Side-chain changes in a minibinder against an archaeal NusA-like factor

Target, an archaeal NusA-like transcription termination signal-binding factor: MRAFDTQTIRDIIQFEKLSKCSVVDSVFDGDTLYFVVKTKNIYDLIGKDGANIKRISAKVGKNLKVYLYSKDLNRFLSNVFQRKVKRFEVYEEDGRKMIRLFVLSRDKRFIVGQKGNNIKIMGEFLKRQFSITKIDIVELK

Starting minibinder: MTAEEERKEFEESLIRIFKIFLKQYGIKVSDEELKKMVEKQLDKLAAKRASADSSDSEKLDKLLDELLEDLLKEFQEIKKKQ

Computed backbone of the complex, before any changes:
């Protein structure tokens, strides 16, 4: 197993203790821990001006980004892409489940992230939580 | 909260966290088998705490690391057989 096996598990344990949230999924990119969480109030977890999540981040010793879990795909896409996906289509090709995201041209950079880092991370969450194996982005405008 | 309730909550947390790990690495372990594996490690942890001064937080951290390492080794062996 890779170097983050034990440490990432310990980081999740510490995060759950500090936040009182349940982690459903995680990705570590070498700098930032991305957590999909279950909580009754994501705004309390983040806190005013991000104060609470920054406090937790300091104690964990890594940058944190948190996203609210939902079993509903539409809600989940809204949570992870901050309501910038205007519509989506789910389709199958050769037995593989795929998604097409329709976004405004001005929002594509946010969806993809620098050097594609955001869409890569969210793709891992979509694969594990919704069995989506490929993400296509269609620009509107 | 009783010690028994604390153990049950910790057990449930570990099971949830290890399901994330198992899914990421494509390791197939049934819920029942995972629960038995976690319970076995928690029994070992409890026995080691009972034979030592239980208030030492540094020792508790080392015991937690041993628990996590042992579970990860077991998962690696299961993956090799799949």
């Amino acid at each position: 197993m890779r170097a983050f096996d034990t440490q990432t598990i310990r980081d999740i344990i510490q995060f759950e203790k500090l936040s009182k949230c349940s982690v459903v999924d995680s990705v570590f990119d070498g700098d930032t821990l991305y957590f999909v969480v279950k909580t009754k109030n994501i705004y309390d977890l983040i806190g005013k001006d991000g104060a609470n999540i920054k406090r937790i981040s300091a104690k964990v010793g890594k940058n944190l980004k948190v996203y609210l879990y939902s079993k509903d795909l539409n809600r989940f896409l809204s949570n992870v892409f901050q309501r910038k996906v205007k519509r989506f289509e789910v389709y199958e090709e050769d037995g593989r489940k795929m998604i097409r995201l329709f976004v405004l041209s001005r929002d594509k950079r946010f969806i993809v992230g620098q050097k594609g880092n955001n869409i890569k991370i969210m793709g891992e969450f979509l694969k594990r939580q919704f069995s989506i194996t490929k993400i296509d982005i269609v620009e509107l405008k | 909260m009783t010690a028994e309730e604390e153990r049950k909550e910790f057990e449930e947390s570990l099971i949830r966290i290890f399901k994330i790990f198992l899914k990421q690495y494509g390791i197939k372990v049934s819920d029942e088998e995972l629960k038995k594996m976690v319970e076995k490690q928690l029994d070992k942890l409890a026995a080691k705490r009972a034979s030592a001064d239980s208030s030492d937080s540094e020792k508790l951290d080392k015991l937690l690391d041993e628990l996590l390492e042992d579970l990860l080794k077991e998962f690696q062996e299961i993956k090799k057989k799949q």

The site comprised a target helix bearing T6, I9, R10, I12, I13 and E16, the loop preceding it, the strand from S22 to S26, and R128. The binder faced it with helices 1 and 3. All structures and binding outcomes came from computation, and none was measured. Each variant was made from, and compared with, the best design so far, called the template.

1. F21→D was predicted to weaken binding greatly. F21, in helix 1, had made no steady target contact. D21 reached target R2 and hydrogen-bonded to the A3 backbone, but binder K23 lost target R128 and binder I20 lost target V23. A charge here probably disturbed the seating of the helix.

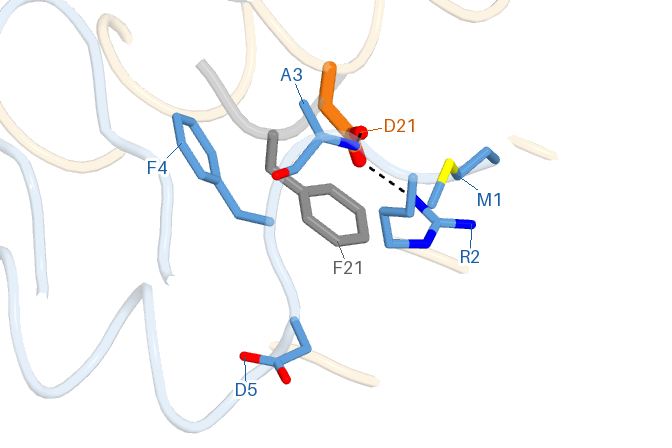
F21→D beside target R2, A3 and F4, with the old side chain gray, the new one orange and target residues blue. Dashes in these pictures mark polar contacts in a single prediction; a bond that most other predictions lack is treated as absent in the text.

2. Incorporating K23→R + Q24→L + L68→I + E69→P sharply reduced predicted affinity. In helix 1, positions 23 and 24 lost their hydrogen bonds to the target backbone at R128 and S26, a bond that leucine's side chain cannot make. I68 still packed against target T6, I9 and R10, but proline may have distorted helix 3. No single change could be blamed.

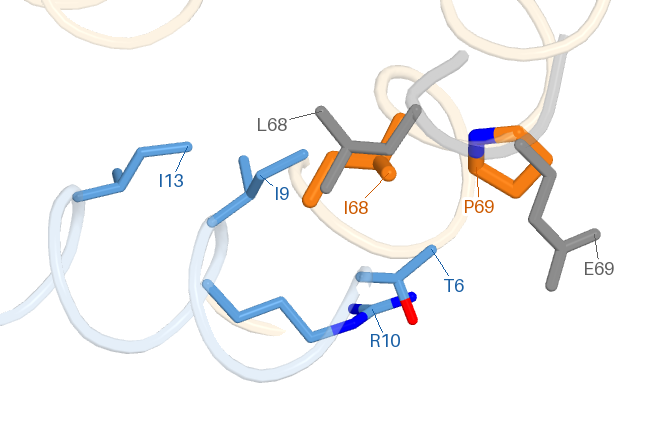
L68→I and E69→P with target T6, I9, R10 and I13.

3. The R16→T + I17→M + F21→Y + Q24→N mutations severely compromised predicted affinity. No reliable pose emerged, so the new contacts were unknown. These helix 1 changes removed the arginine that paired with target E16, replaced the isoleucine lying on target I9, I12 and I13, and shortened the side chain that reached target S26.

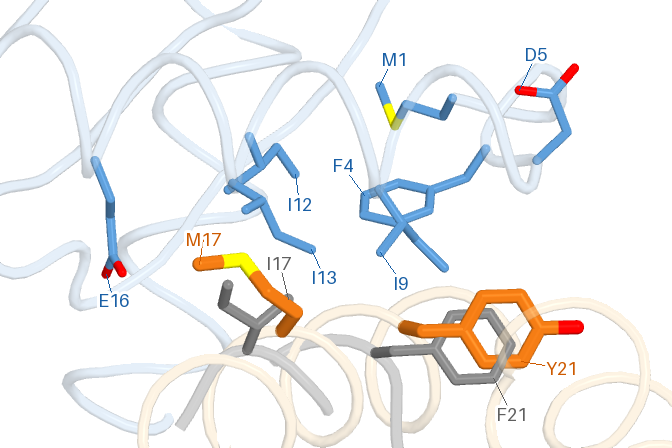
I17→M and F21→Y with target F4, I9, I12 and I13.

4. With I27→L + D61→E + L68→P + Q76→N in place, the target was modelled as less well engaged than by the template. Position 61 lost its salt bridge to target R10, positions 27 and 76 no longer touched target M1, and P68 kept target I9 and R10 but lost T6. Proline within helix 3 was a plausible cause, though not isolated.

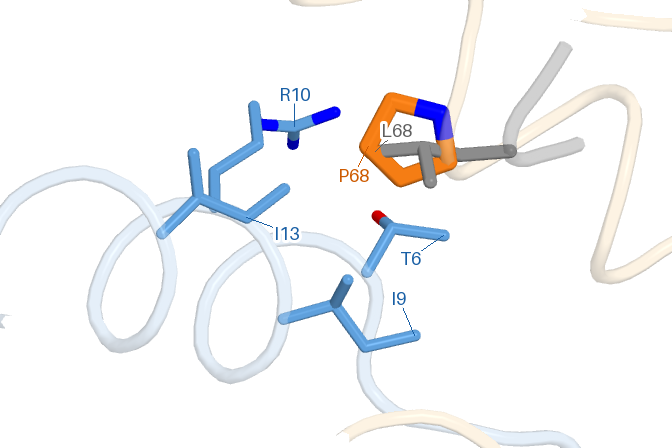
L68→P with target T6, I9 and R10.

5. For the R16→F + L72→Y mutant, predicted binding was greatly diminished. The complex could not be modelled with confidence. Phenylalanine could not replace the salt bridge from R16 to target E16, and tyrosine may have fitted poorly where L72 had met target I9. The starting design was still the template.

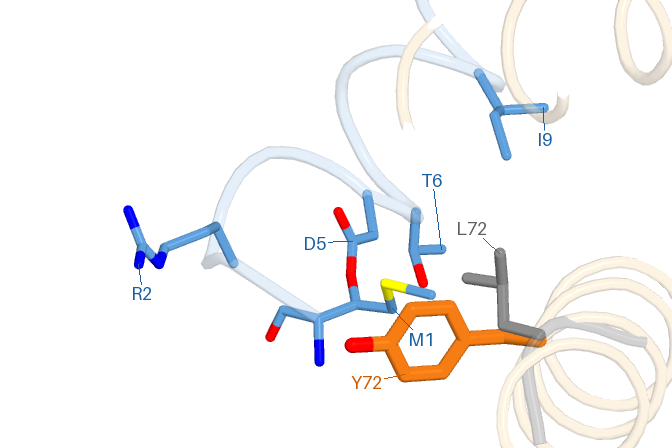
L72→Y, laid onto the earlier design's pose, with target D5, T6 and I9.

6. The S13→H + F18→I variant gained predicted affinity. In helix 1, H13 kept serine's hydrogen bond to target E16, while I18 only grazed the target I9 that F18 had packed against. Elsewhere, binder Q24 added a hydrogen bond to target S26, and binder E69 and L72 reached target T6, although binder D61 lost its salt bridge. The gain may have reflected this resettling. The variant became the template.

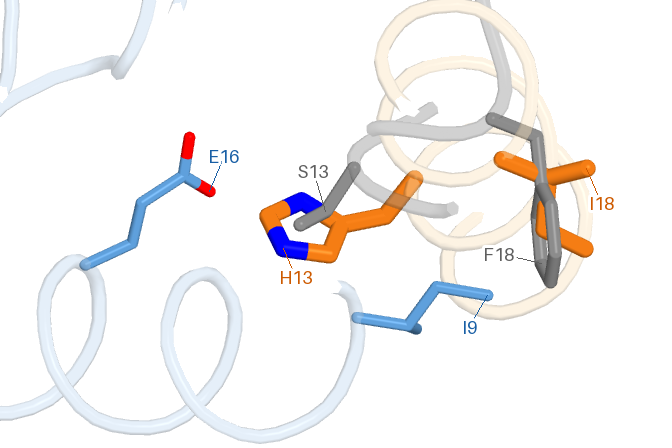
S13→H and F18→I with target I9 and E16.

7. I17→A strengthened predicted binding. Alanine still packed against target I9 and I12 but gave up I13, which binder F10 and H13 now covered; H13 also packed against target E16. A smaller side chain probably let helix 1 settle more snugly onto the target helix, outweighing a few contacts lost elsewhere. The change was carried forward.

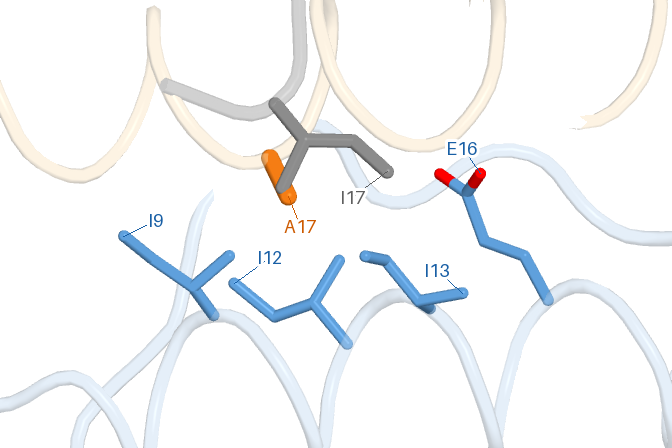
I17→A with target I9, I12, I13 and E16.

8. Incorporating F21→L + L72→R left predicted affinity about the same. In this template F21 lay against target F4, T8 and I9, and leucine kept all three and added D5, suggesting that a nonpolar side chain sufficed without a ring. R72 lost target T6 but held F4, perhaps through its long aliphatic stem. Neither change was adopted.

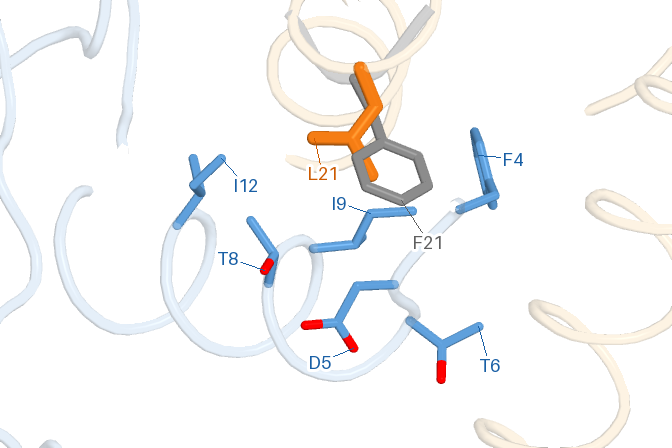
F21→L with target F4, D5, T8 and I9.

9. The K23→M + Q24→K mutations largely spared predicted affinity. M23 lost the hydrogen bond to the target R128 backbone but packed against R128 and target D25. K24 kept the bond to the target S26 backbone and added one to S26 itself, possibly offsetting the like charge it brought near R128. The template was unchanged.

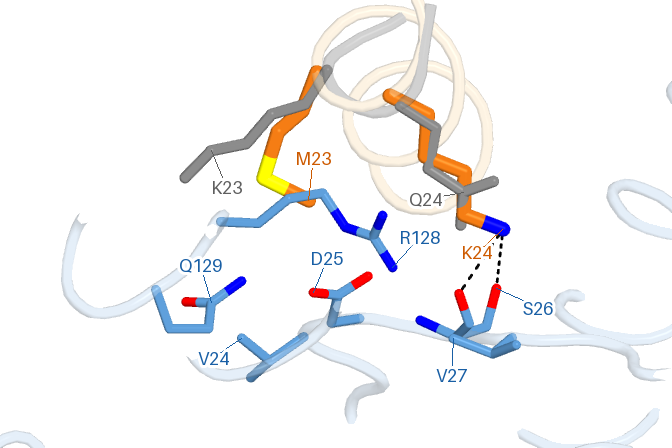
Q24→K and K23→M with target D25, S26 and R128.

10. With F10→W + R16→Q in place, predicted engagement of the target was worse than by the template. W10 kept target I13 and also reached K17. Q16 hydrogen-bonded to the target V23 backbone but gave up the salt bridge to E16 and the packing on E16 and S22. Losing the charge pair was the likelier cause, though the changes were not tested separately.

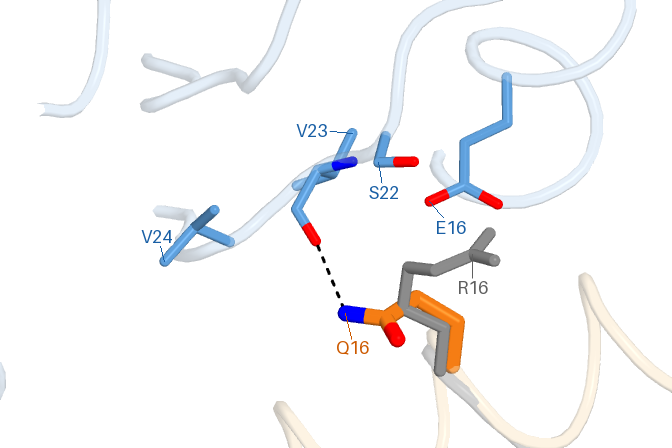
R16→Q with target E16, S22 and V23.

11. For the I18→F + A52→V + L68→F + L72→M mutant, predicted binding was enhanced. The restored F18 packed against target I9 again. In helix 3, F68 added target I13 to T6, I9 and R10, and M72 added target D5 and I9 to F4 and T6. V52, in a loop, made no steady contact. Broader nonpolar coverage around I9 probably accounted for the gain, and all four changes entered the template.

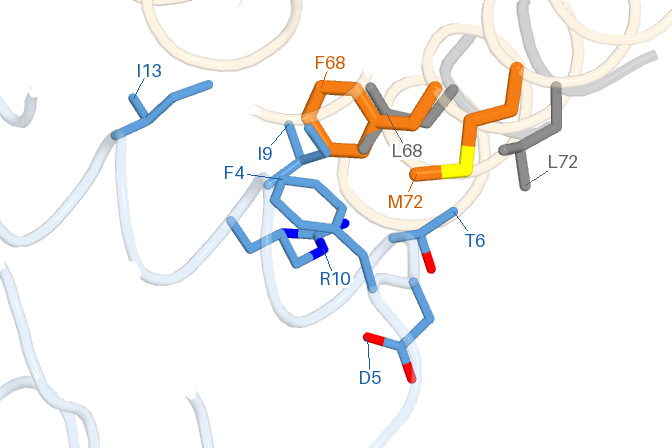
L68→F and L72→M with target F4, T6, I9, R10 and I13.

12. The L64→Y + F68→V variant roughly kept its predicted affinity. Y64 lost leucine's marginal contact with target R10, and V68 held target T6 and I9 but not R10 or I13. Binder D65 now packed against R10. The contacts did little to explain the tolerance, but a ring at 68 appeared dispensable. The template was retained.

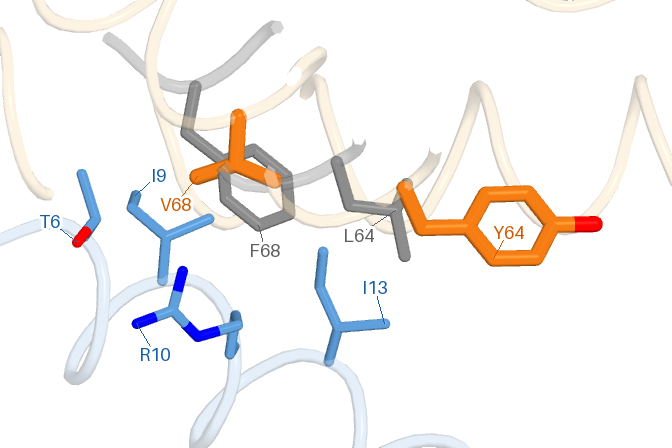
F68→V and L64→Y with target T6, I9, R10 and I13.

13. M72→E greatly weakened predicted binding. Glutamate formed a salt bridge with target R2 and kept F4, but left D5, T6 and I9. Binder I20, Q24 and Y25 also lost their contacts with target F4. Since arginine had been tolerated here alongside F21→L, the negative charge may have been the problem, perhaps by drawing the target's N-terminal segment out of position.

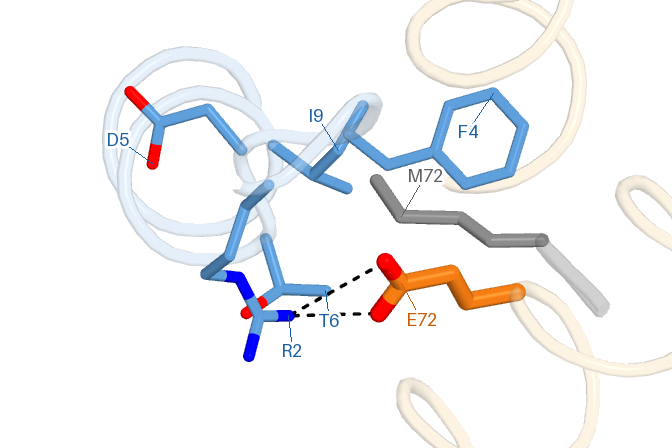
M72→E with target R2, F4, D5, T6 and I9.

14. Incorporating R16→H + A17→M sharply reduced predicted affinity, and no dependable pose was obtained. Histidine, shorter and mostly neutral, was unlikely to maintain the salt bridge to target E16. Methionine put bulk back against target I9 and I12, where alanine had been favored. Either could have been responsible.

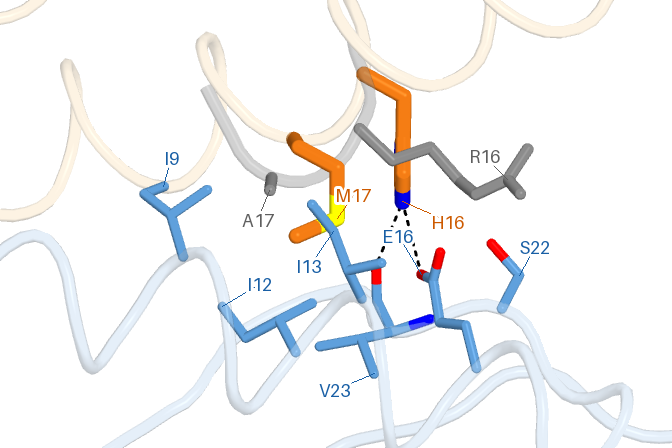
A17→M and R16→H with target I9, I12, E16 and S22.

15. The S54→F mutation compromised predicted affinity. Neither side chain at this loop position made steady target contact, although binder Y25 lost its hydrogen bond to the target F4 backbone and binder M72 lost its packing on F4. The contacts did not reveal how the loop had this effect.

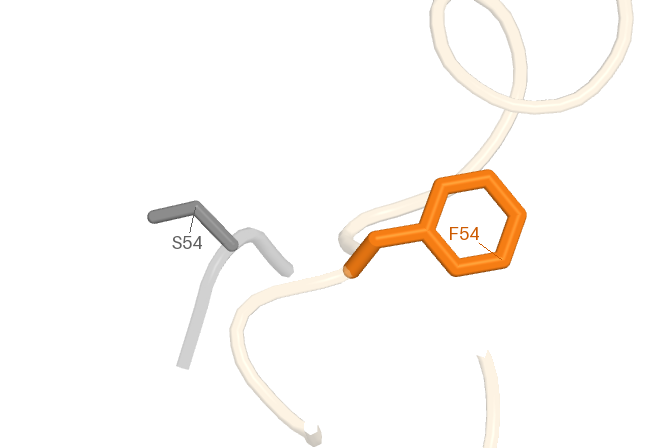
S54→F, with the old binder laid onto the new pose and no target residue close enough to be drawn.

16. With Q24→E + M72→Q in place, the target was predicted to be engaged far worse than by the template. E24 kept only its packing on target R128, losing F4 and the hydrogen bonds to D25 and the S26 backbone. Unlike glutamine, a charged glutamate side chain cannot donate such bonds. Q72 touched target A3 and F4 but left D5, T6 and I9. Both losses probably contributed.

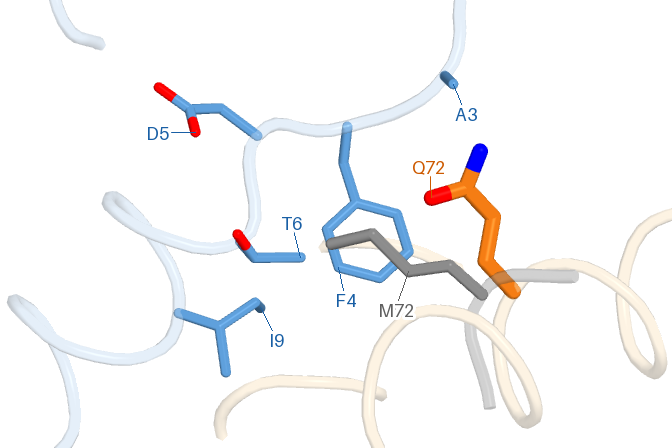
M72→Q with target A3, F4, D5, T6 and I9.

17. For the Q24→D + Q76→M mutant, predicted binding was diminished. D24 formed salt bridges with target R2 and R128, but lay near the like-charged target E124 and lost glutamine's hydrogen bonds. Position 76 made no steady contact before or after, so the loss probably arose at 24, where new charge pairs did not appear to compensate.

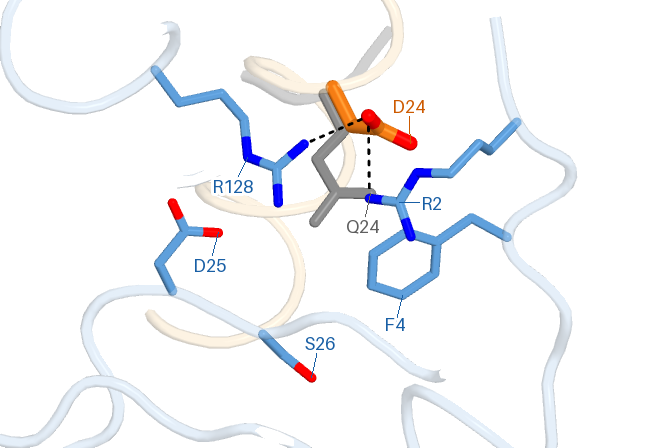
Q24→D with target R2, D25, S26 and R128.

The best design was variant 11, with far better predicted binding than the start and a confidently modelled interface. It carried S13→H + I17→A + A52→V + L68→F + L72→M.

Final sequence: MTAEEERKEFEEHLIRAFKIFLKQYGIKVSDEELKKMVEKQLDKLAAKRASVDSSDSEKLDKLLDELFEDLMKEFQEIKKKQ

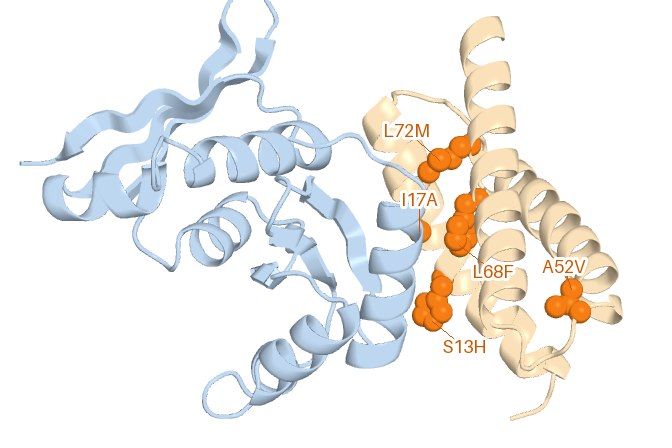
The whole final complex, with the target pale blue, the binder pale orange and side chains that differ from the start as orange spheres.

The predictions favored a binder that covered target F4, I9, I12 and I13 with well-fitted nonpolar side chains. This meant a small residue at binder position 17, phenylalanine or leucine at 21, and I20 lying across target F4 and the V23–D25 strand. F18, F68 and M72 together closed around target I9, although valine at 68 and arginine at 72 were tolerated in combination with other changes.

Around this patch, the predictions favored a hydrogen-bond donor at binder position 24, glutamine or lysine, able to reach the target S26 backbone. Binder H13 and R16 engaged target E16, and every variant that replaced R16 fared worse, though each carried another change. Binder D61 and D65 paired with target R10, and binder K23 or M23 packed against target R128.

The predictions disfavored acidic residues at binder positions 21, 24 and 72, even when they formed new salt bridges, and phenylalanine at loop position 54. On less direct evidence, they also argued against methionine at 17 and proline within helix 3.